Side-chain edits in a minibinder against a phage tail assembly chaperone

The target was a phage tail assembly chaperone protein (E, or 41 or 14) from Comamonadaceae, or possibly one domain of it. Its binding site was a mostly helical surface with nonpolar and charged residues.

Target sequence: MTTEKTTATAAQTDQAATGRPTVPVPLQTPIVRNGQTINTLHLMRPRTGDLRGVLLLELAHMKVDAVAMVLPRIACPTIIKAEVEALDPADLMACAVEVAAFLAPKALLESLNA

Starting sequence of the 80-residue minibinder: SARRDIEAAIREVEREIPGSSRTARNAFAAIADHFRRAGATRAQIRVLINGLEELLEESDVSPRVRRLTEELIRVARRYA

Predicted structure:
């Protein structure tokens, strides 16, 4: 009996992450800094502390200022607010949609937009 | 069904939006691609609507694309 489950082990490793949901956002316009090129942002589900000072209604409606406040707190690799503000607008929208989806328990979105 | 009706309205915008700015085209694609991945739950239909409304506020689209996007929003609201 051999344990040639290397592929299965890799699949199990996907499950063994931090337990936090993350979503990749491929950037149409990569962030270039200090010889580094960032082609994909990975967004963690925001925790309450990540939302400090952020109006949830504005975030749910994908307002740029709200999104720019939250993204530096949840993006991997780490980015700063100036880099968020320099994103291609389509890349910012892609991030905003994913953030809004993280915050969207069905009842909350229906309440805010009803 | 919600998915079928909304998808049809998305395709109407997709036929006309290539004449729009790159910003508008790419923003619309991001919103539509998310919806196709997420499925047609009421919560995800609200995410779609909110993204499209922000796109219309922030992007310069032709009057024709604007009308089609507003129609997409109206279709989606039936199911939200």
């Amino acid at each position: 009996m051999t344990t040639e489950k290397t592929t299965a082990t890799a699949a199990q490793t996907d499950q063994a992450a931090t337990g936090r949901p993350t979503v990749p956002v491929p950037l149409q316009t990569p962030i270039v800094r200090n010889g580094q090129t960032i082609n994909t942002l990975h967004l963690m589900r925001p925790r309450t502390g990540d939302l400090r000072g952020v109006l949830l209604l504005e975030l749910a409606h994908m307002k740029v200022d709200a999104v720019a406040m939250v993204l530096p707190r949840i993006a991997c690799p780490t980015i700063i607010k100036a880099e968020v503000e320099a994103l291609d607008p389509a890349d910012l929208m892609a991030c905003a949609v994913e953030v809004a989806a993280f915050l969207a328990p069905k009842a909350l979105l229906e309440s805010l937009n009803a | 069904s919600a998915r079928r009706d909304i998808e049809a309205a998305i395709r109407e915008v997709e036929r006309e939006i290539p004449g729009s700015s790159r910003t508008a085209r790419n923003a619309f694609a991001a919103i539509a691609d998310h919806f196709r991945r997420a499925g047609a739950t009421r919560a995800q239909i609200r995410v779609l609507i909110n993204g499209l409304e922000e796109l219309l506020e922030e992007s310069d689209v032709s009057p024709r694309v604007r009308r089609l996007t507003e129609e997409l929003i109206r279709v989606a609201r039936r199911y939200a």

The binder faced this site with its second and third helices. Each mutant was made from, and compared with, the best design so far, here called the working design. All structures and effects on binding were computed predictions, not measurements.

The Asn26Phe mutant was predicted to associate with the target far less readily than the starting design. Asn26, in the binder's second helix, had lain against target Gln28 and hydrogen-bonded to it, whereas the mutant could not be placed reliably. A large ring with no polar group may have been ill suited to this neighbour.

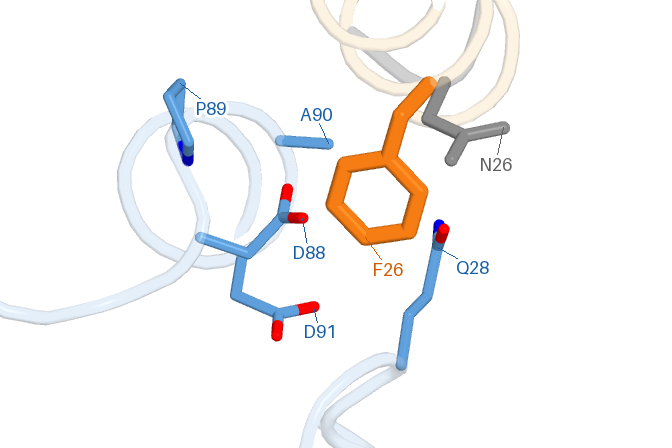
Asn26Phe laid onto the earlier pose, with the old side chain gray, the new one orange, and target Gln28 and Asp88 to Asp91 blue. Here and below, any dashes link polar atoms that lie close in one sampled model; the text goes by what most predictions agree on, which may be fewer bonds.

In predicted binding, Gly51Leu fell far short of the working design. Gly51, in the third helix, had only grazed target Met62 and Met93, and with leucine no dependable pose emerged. There was probably too little room for a large, branched side chain.

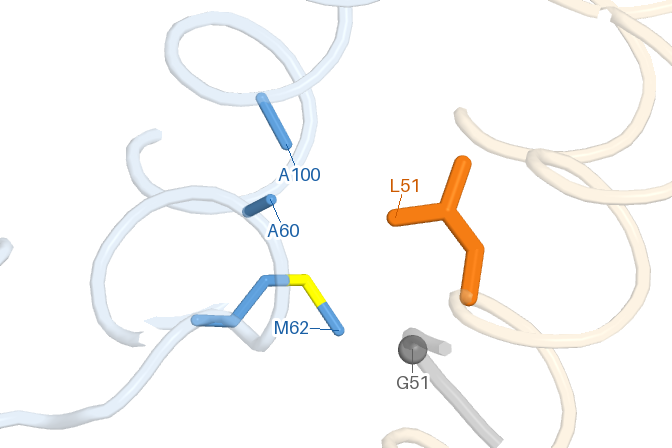
Gly51Leu with target Ala60, Met62 and Ala100.

Introducing Ala30Ser gave a weaker binder in the model. Ala30, in the second helix, had rested on target Ala94, and the mutant's placement was uncertain. A hydroxyl presumably suited this close nonpolar contact poorly.

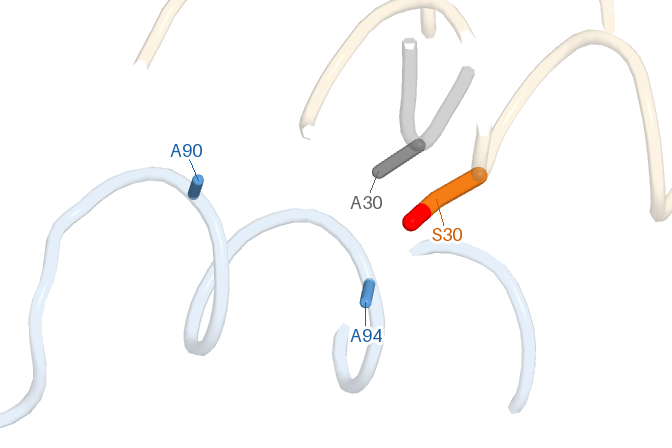
Ala30Ser with target Ala90 and Ala94.

After Glu54Ala, the binder was predicted to hold the target more tightly, and this mutant became the working design. From the third helix, glutamate had pressed against target Met62 and Met93 and formed a salt bridge with Lys63; alanine only brushed His61 and the two methionines. Keeping a charge beside those methionines may have cost more than the salt bridge returned.

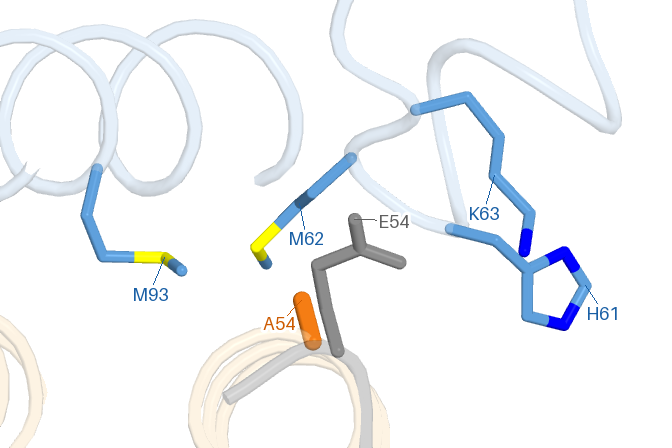
Glu54Ala with target His61, Met62, Lys63 and Met93.

The Ser59Phe mutant was expected to associate far more readily, and the edit was carried forward. Serine, in a binder loop, had made no lasting contact, whereas phenylalanine settled against target Pro89 and Met93. The gain plausibly came from burying nonpolar surface under the ring.

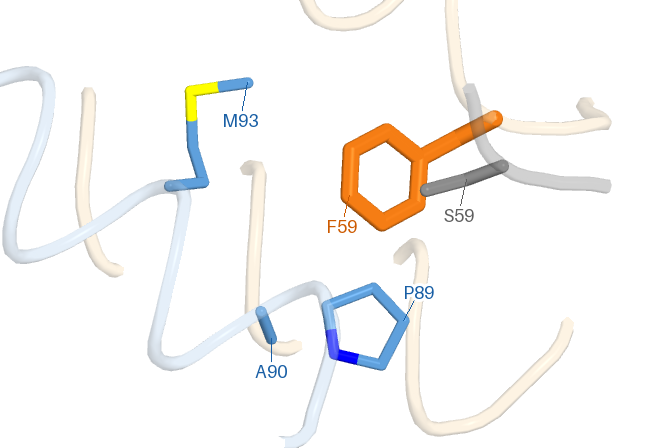
Ser59Phe with target Pro89, Ala90 and Met93.

The computed binding of Glu58Asn paralleled that of the working design, and the edit was not kept. Glu58, in the third helix, had leaned on target Val64, which the shorter asparagine scarcely reached. Neither that contact nor the charge appeared important.

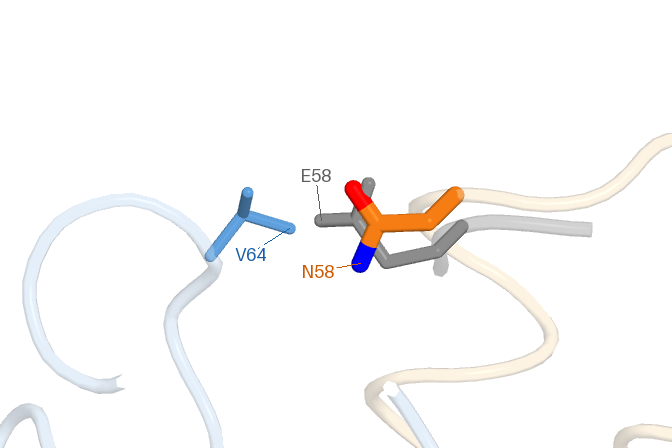
Glu58Asn with target Val64.

With Ala54Ser, the design became a weaker predicted binder, so alanine stayed. In place of alanine's light contacts, serine lay against target Met62 and hydrogen-bonded to its backbone. As with glutamate, the bond may not have repaid the cost of withdrawing a polar group from water.

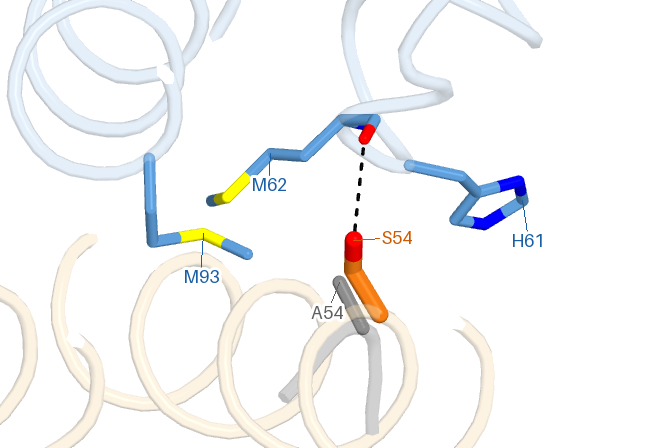
Ala54Ser with target His61, Met62 and Met93.

Following Arg42Leu, the modelled binder held on about as tightly as before, and arginine was retained. This third-helix residue had contacted target Lys106 and Glu110 in the starting design but had no stable partner in the working design. Leucine found none either.

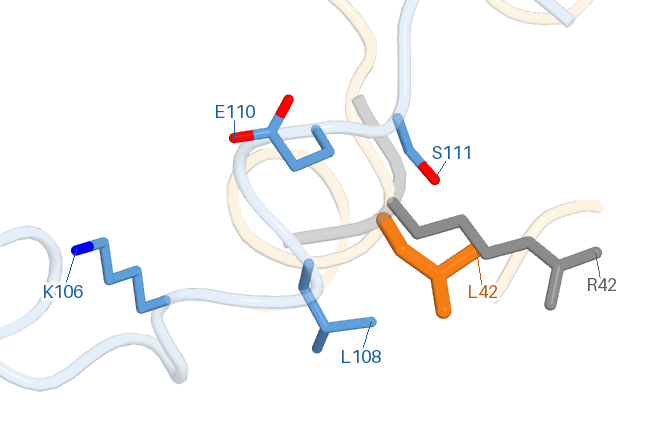
Arg42Leu with target Lys106, Leu108, Glu110 and Ser111.

The Asn50Asp mutant associated far less readily in the prediction. Asn50, in the third helix, had hydrogen-bonded to the backbone of target Ala60 and fitted against Ala60 and His61. With aspartate the binder shifted, and the side chain only skimmed those residues and Met62. Unlike an amide, a carboxylate cannot donate a hydrogen bond to a backbone carbonyl, which probably explained much of the loss.

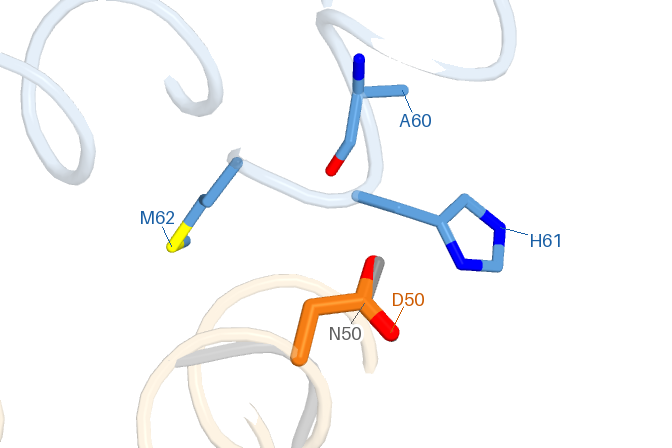
Asn50Asp, with the old binder laid onto the new pose, beside target Ala60, His61 and Met62.

Gly51Ala matched the working design in predicted binding and was not adopted. The added methyl group met target Met62 more fully, while binder Asn50 lost its packing against target Ala60. Taken with the leucine mutant, this suggested space for a small side chain only.

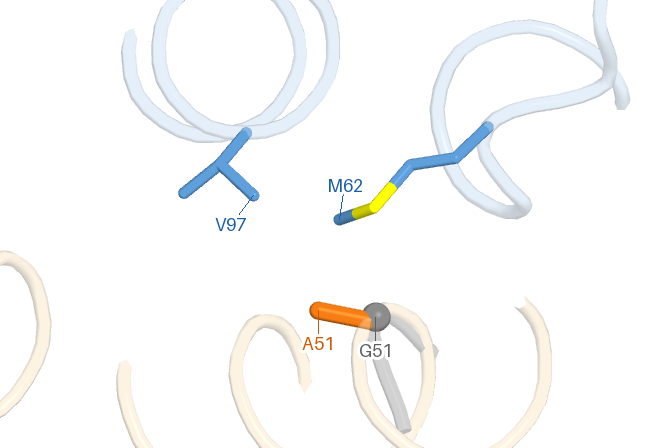
Gly51Ala with target Met62 and Val97.

Swapping in Arg37Ala left the expected binding about the same, and the working design stood. The edit removed a salt bridge from the second helix to target Glu98 and put nothing in its place. Ion pairs open to water often contribute little, as may have been true here.

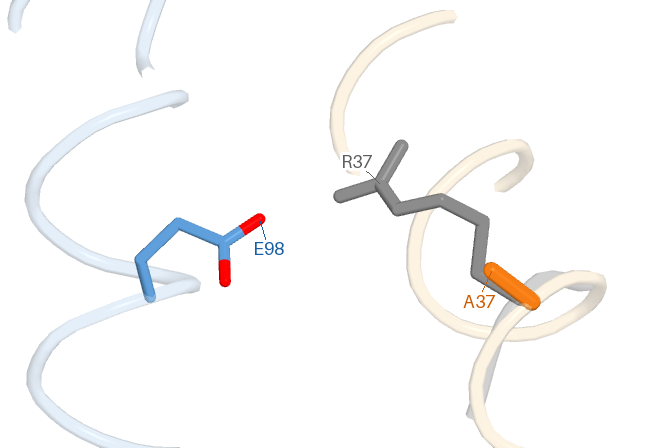
Arg37Ala with target Glu98.

After Ala30Asp, the binder was predicted to hold on far more loosely. Alanine's contact with target Ala94 gave way to a complex with no reliable arrangement. A larger, charged group was presumably even harder to accommodate than serine's hydroxyl.

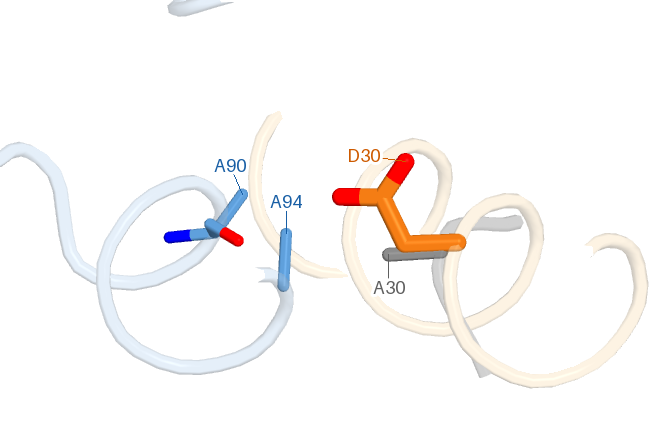
Ala30Asp with target Ala90 and Ala94.

The Asn26His mutant was computed to associate about as readily as the working design and was set aside. Asparagine by now lay against target Gln28 without its earlier hydrogen bond, and histidine did likewise. Binder Thr23 gained contact with target Ala90, while binder Asn50 ceased packing against target Ala60. Since this polar ring was tolerated, phenylalanine's greater size or lack of polarity seemed the likely problem earlier.

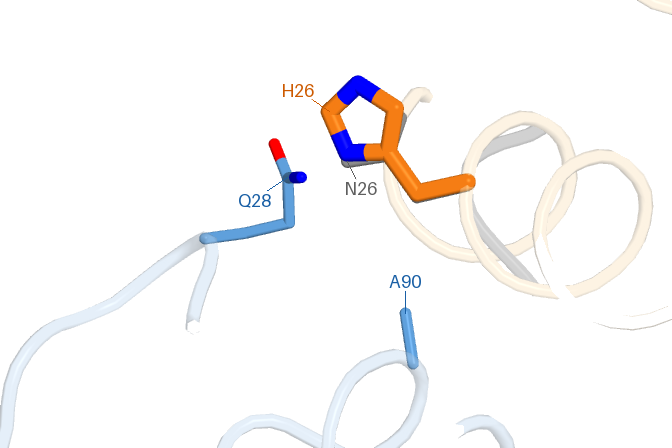
Asn26His with target Gln28 and Ala90.

In modelled binding, Ala30Ile underperformed the working design by a wide margin. Isoleucine reached target Ala90 as well as Ala94, but binder Ala27 lost its packing with target Ala90 and Met93, as did binder Asn50 with target Ala60. The extra bulk probably propped the helices apart, so being nonpolar was not sufficient here.

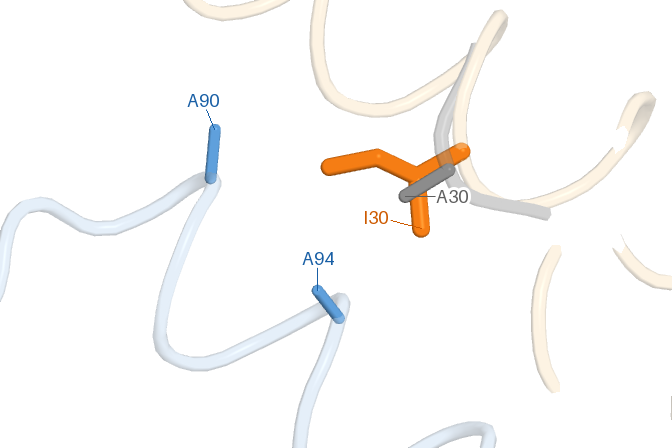
Ala30Ile with target Ala90 and Ala94.

Arg37Val yielded a mutant predicted to bind much like the working design, which remained unchanged. Valine found no regular partner to replace target Glu98, and binder Asn50 lost packing against target Ala60 and His61. The salt bridge again appeared dispensable.

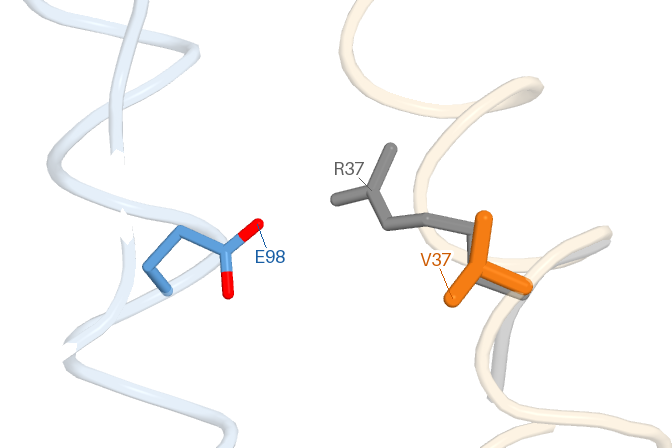
Arg37Val with target Glu98.

With Ala27Met, the binder's computed hold was looser. Ala27, in the second helix, had sat against target Ala90 and Met93, and methionine added Pro89. However, binder Phe59 lost contact with target Met93, and binder Asn50 no longer packed against target Ala60. The longer side chain may have competed with Phe59 for the same patch.

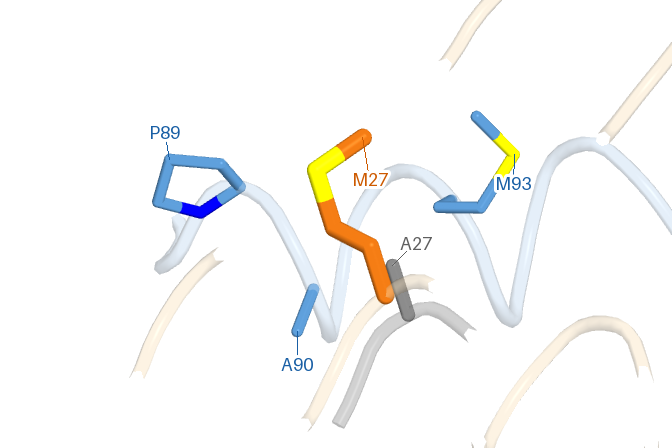
Ala27Met with target Pro89, Ala90 and Met93.

The Arg46Val mutant was predicted to associate more readily and became the working design. Arginine, in the third helix, had only grazed target Leu109, whereas valine nestled among Leu108, Leu109 and Leu112. Binder Arg42, Ala43 and Val47 also gained contacts with target Leu109, Pro105 and Leu108, respectively. A compact nonpolar side chain apparently let this leucine-rich helix lie closer than a long, charged one had.

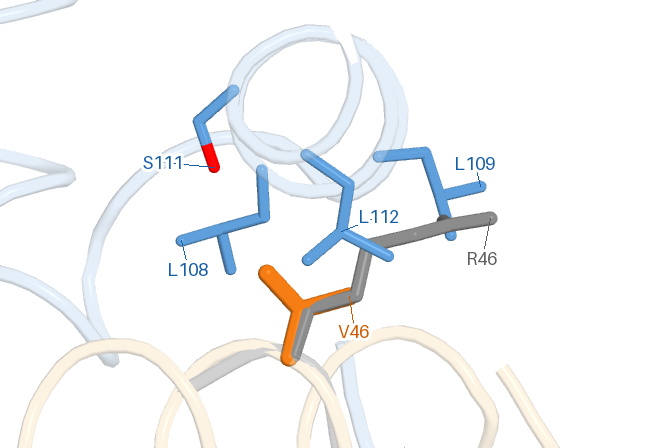
Arg46Val, with the old binder laid onto the new pose, beside target Leu108, Leu109, Ser111 and Leu112.

The expected binding of Gly39Leu fell below that of the working design. Neither residue at this binder loop position touched the target consistently, so direct contacts did not explain the result. Binder Arg42, Ile49 and Asn50 lost packing with target Leu109, Leu112 and Ala60, respectively. Glycine may have allowed a turn that positioned the third helix.

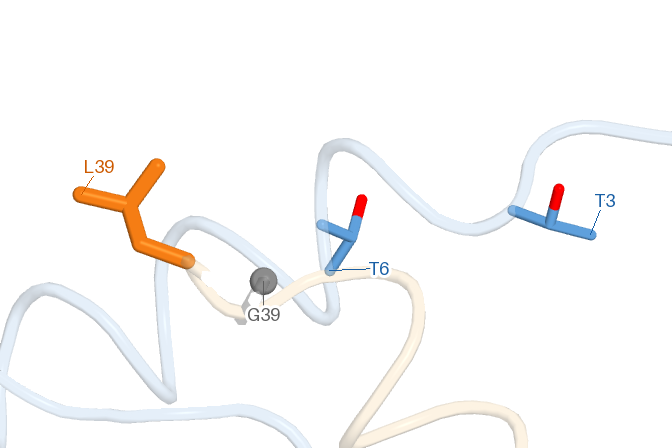
Gly39Leu with target Thr3 and Thr6.

The best design overall combined Glu54Ala, Ser59Phe and Arg46Val, and its predicted binding was far better than that of the start, with a confidently modelled interface.

Final sequence: SARRDIEAAIREVEREIPGSSRTARNAFAAIADHFRRAGATRAQIVVLINGLEALLEEFDVSPRVRRLTEELIRVARRYA

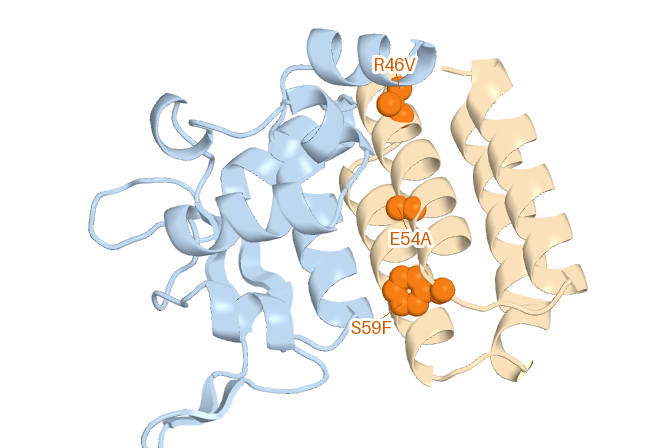
The whole final complex, with the target pale blue, the binder pale orange and the side chains that differ from the start as orange spheres.

Overall, the predictions favored a binder that covered two nonpolar patches: phenylalanine at position 59 against target Pro89, Ala90 and Met93, and valine at 46 against target Leu108, Leu109 and Leu112. Where the helices lay close, they favored small binder residues, namely alanine at 27, 30 and 54, and glycine or alanine at 51. Among polar groups, the clearest preference was for the amide of binder Asn50, which in the final model hydrogen-bonded to the target's Ala60 backbone and to its Ser111. Binder position 26 accepted asparagine or histidine, glycine was preferred at 39, and the charges at 37, 42 and 58 could each be removed with little predicted effect. The predictions argued against bulk at 27, 30 or 51, polar groups at 30 or 54, aspartate at 50 and phenylalanine at 26, even where such an edit added a contact of its own.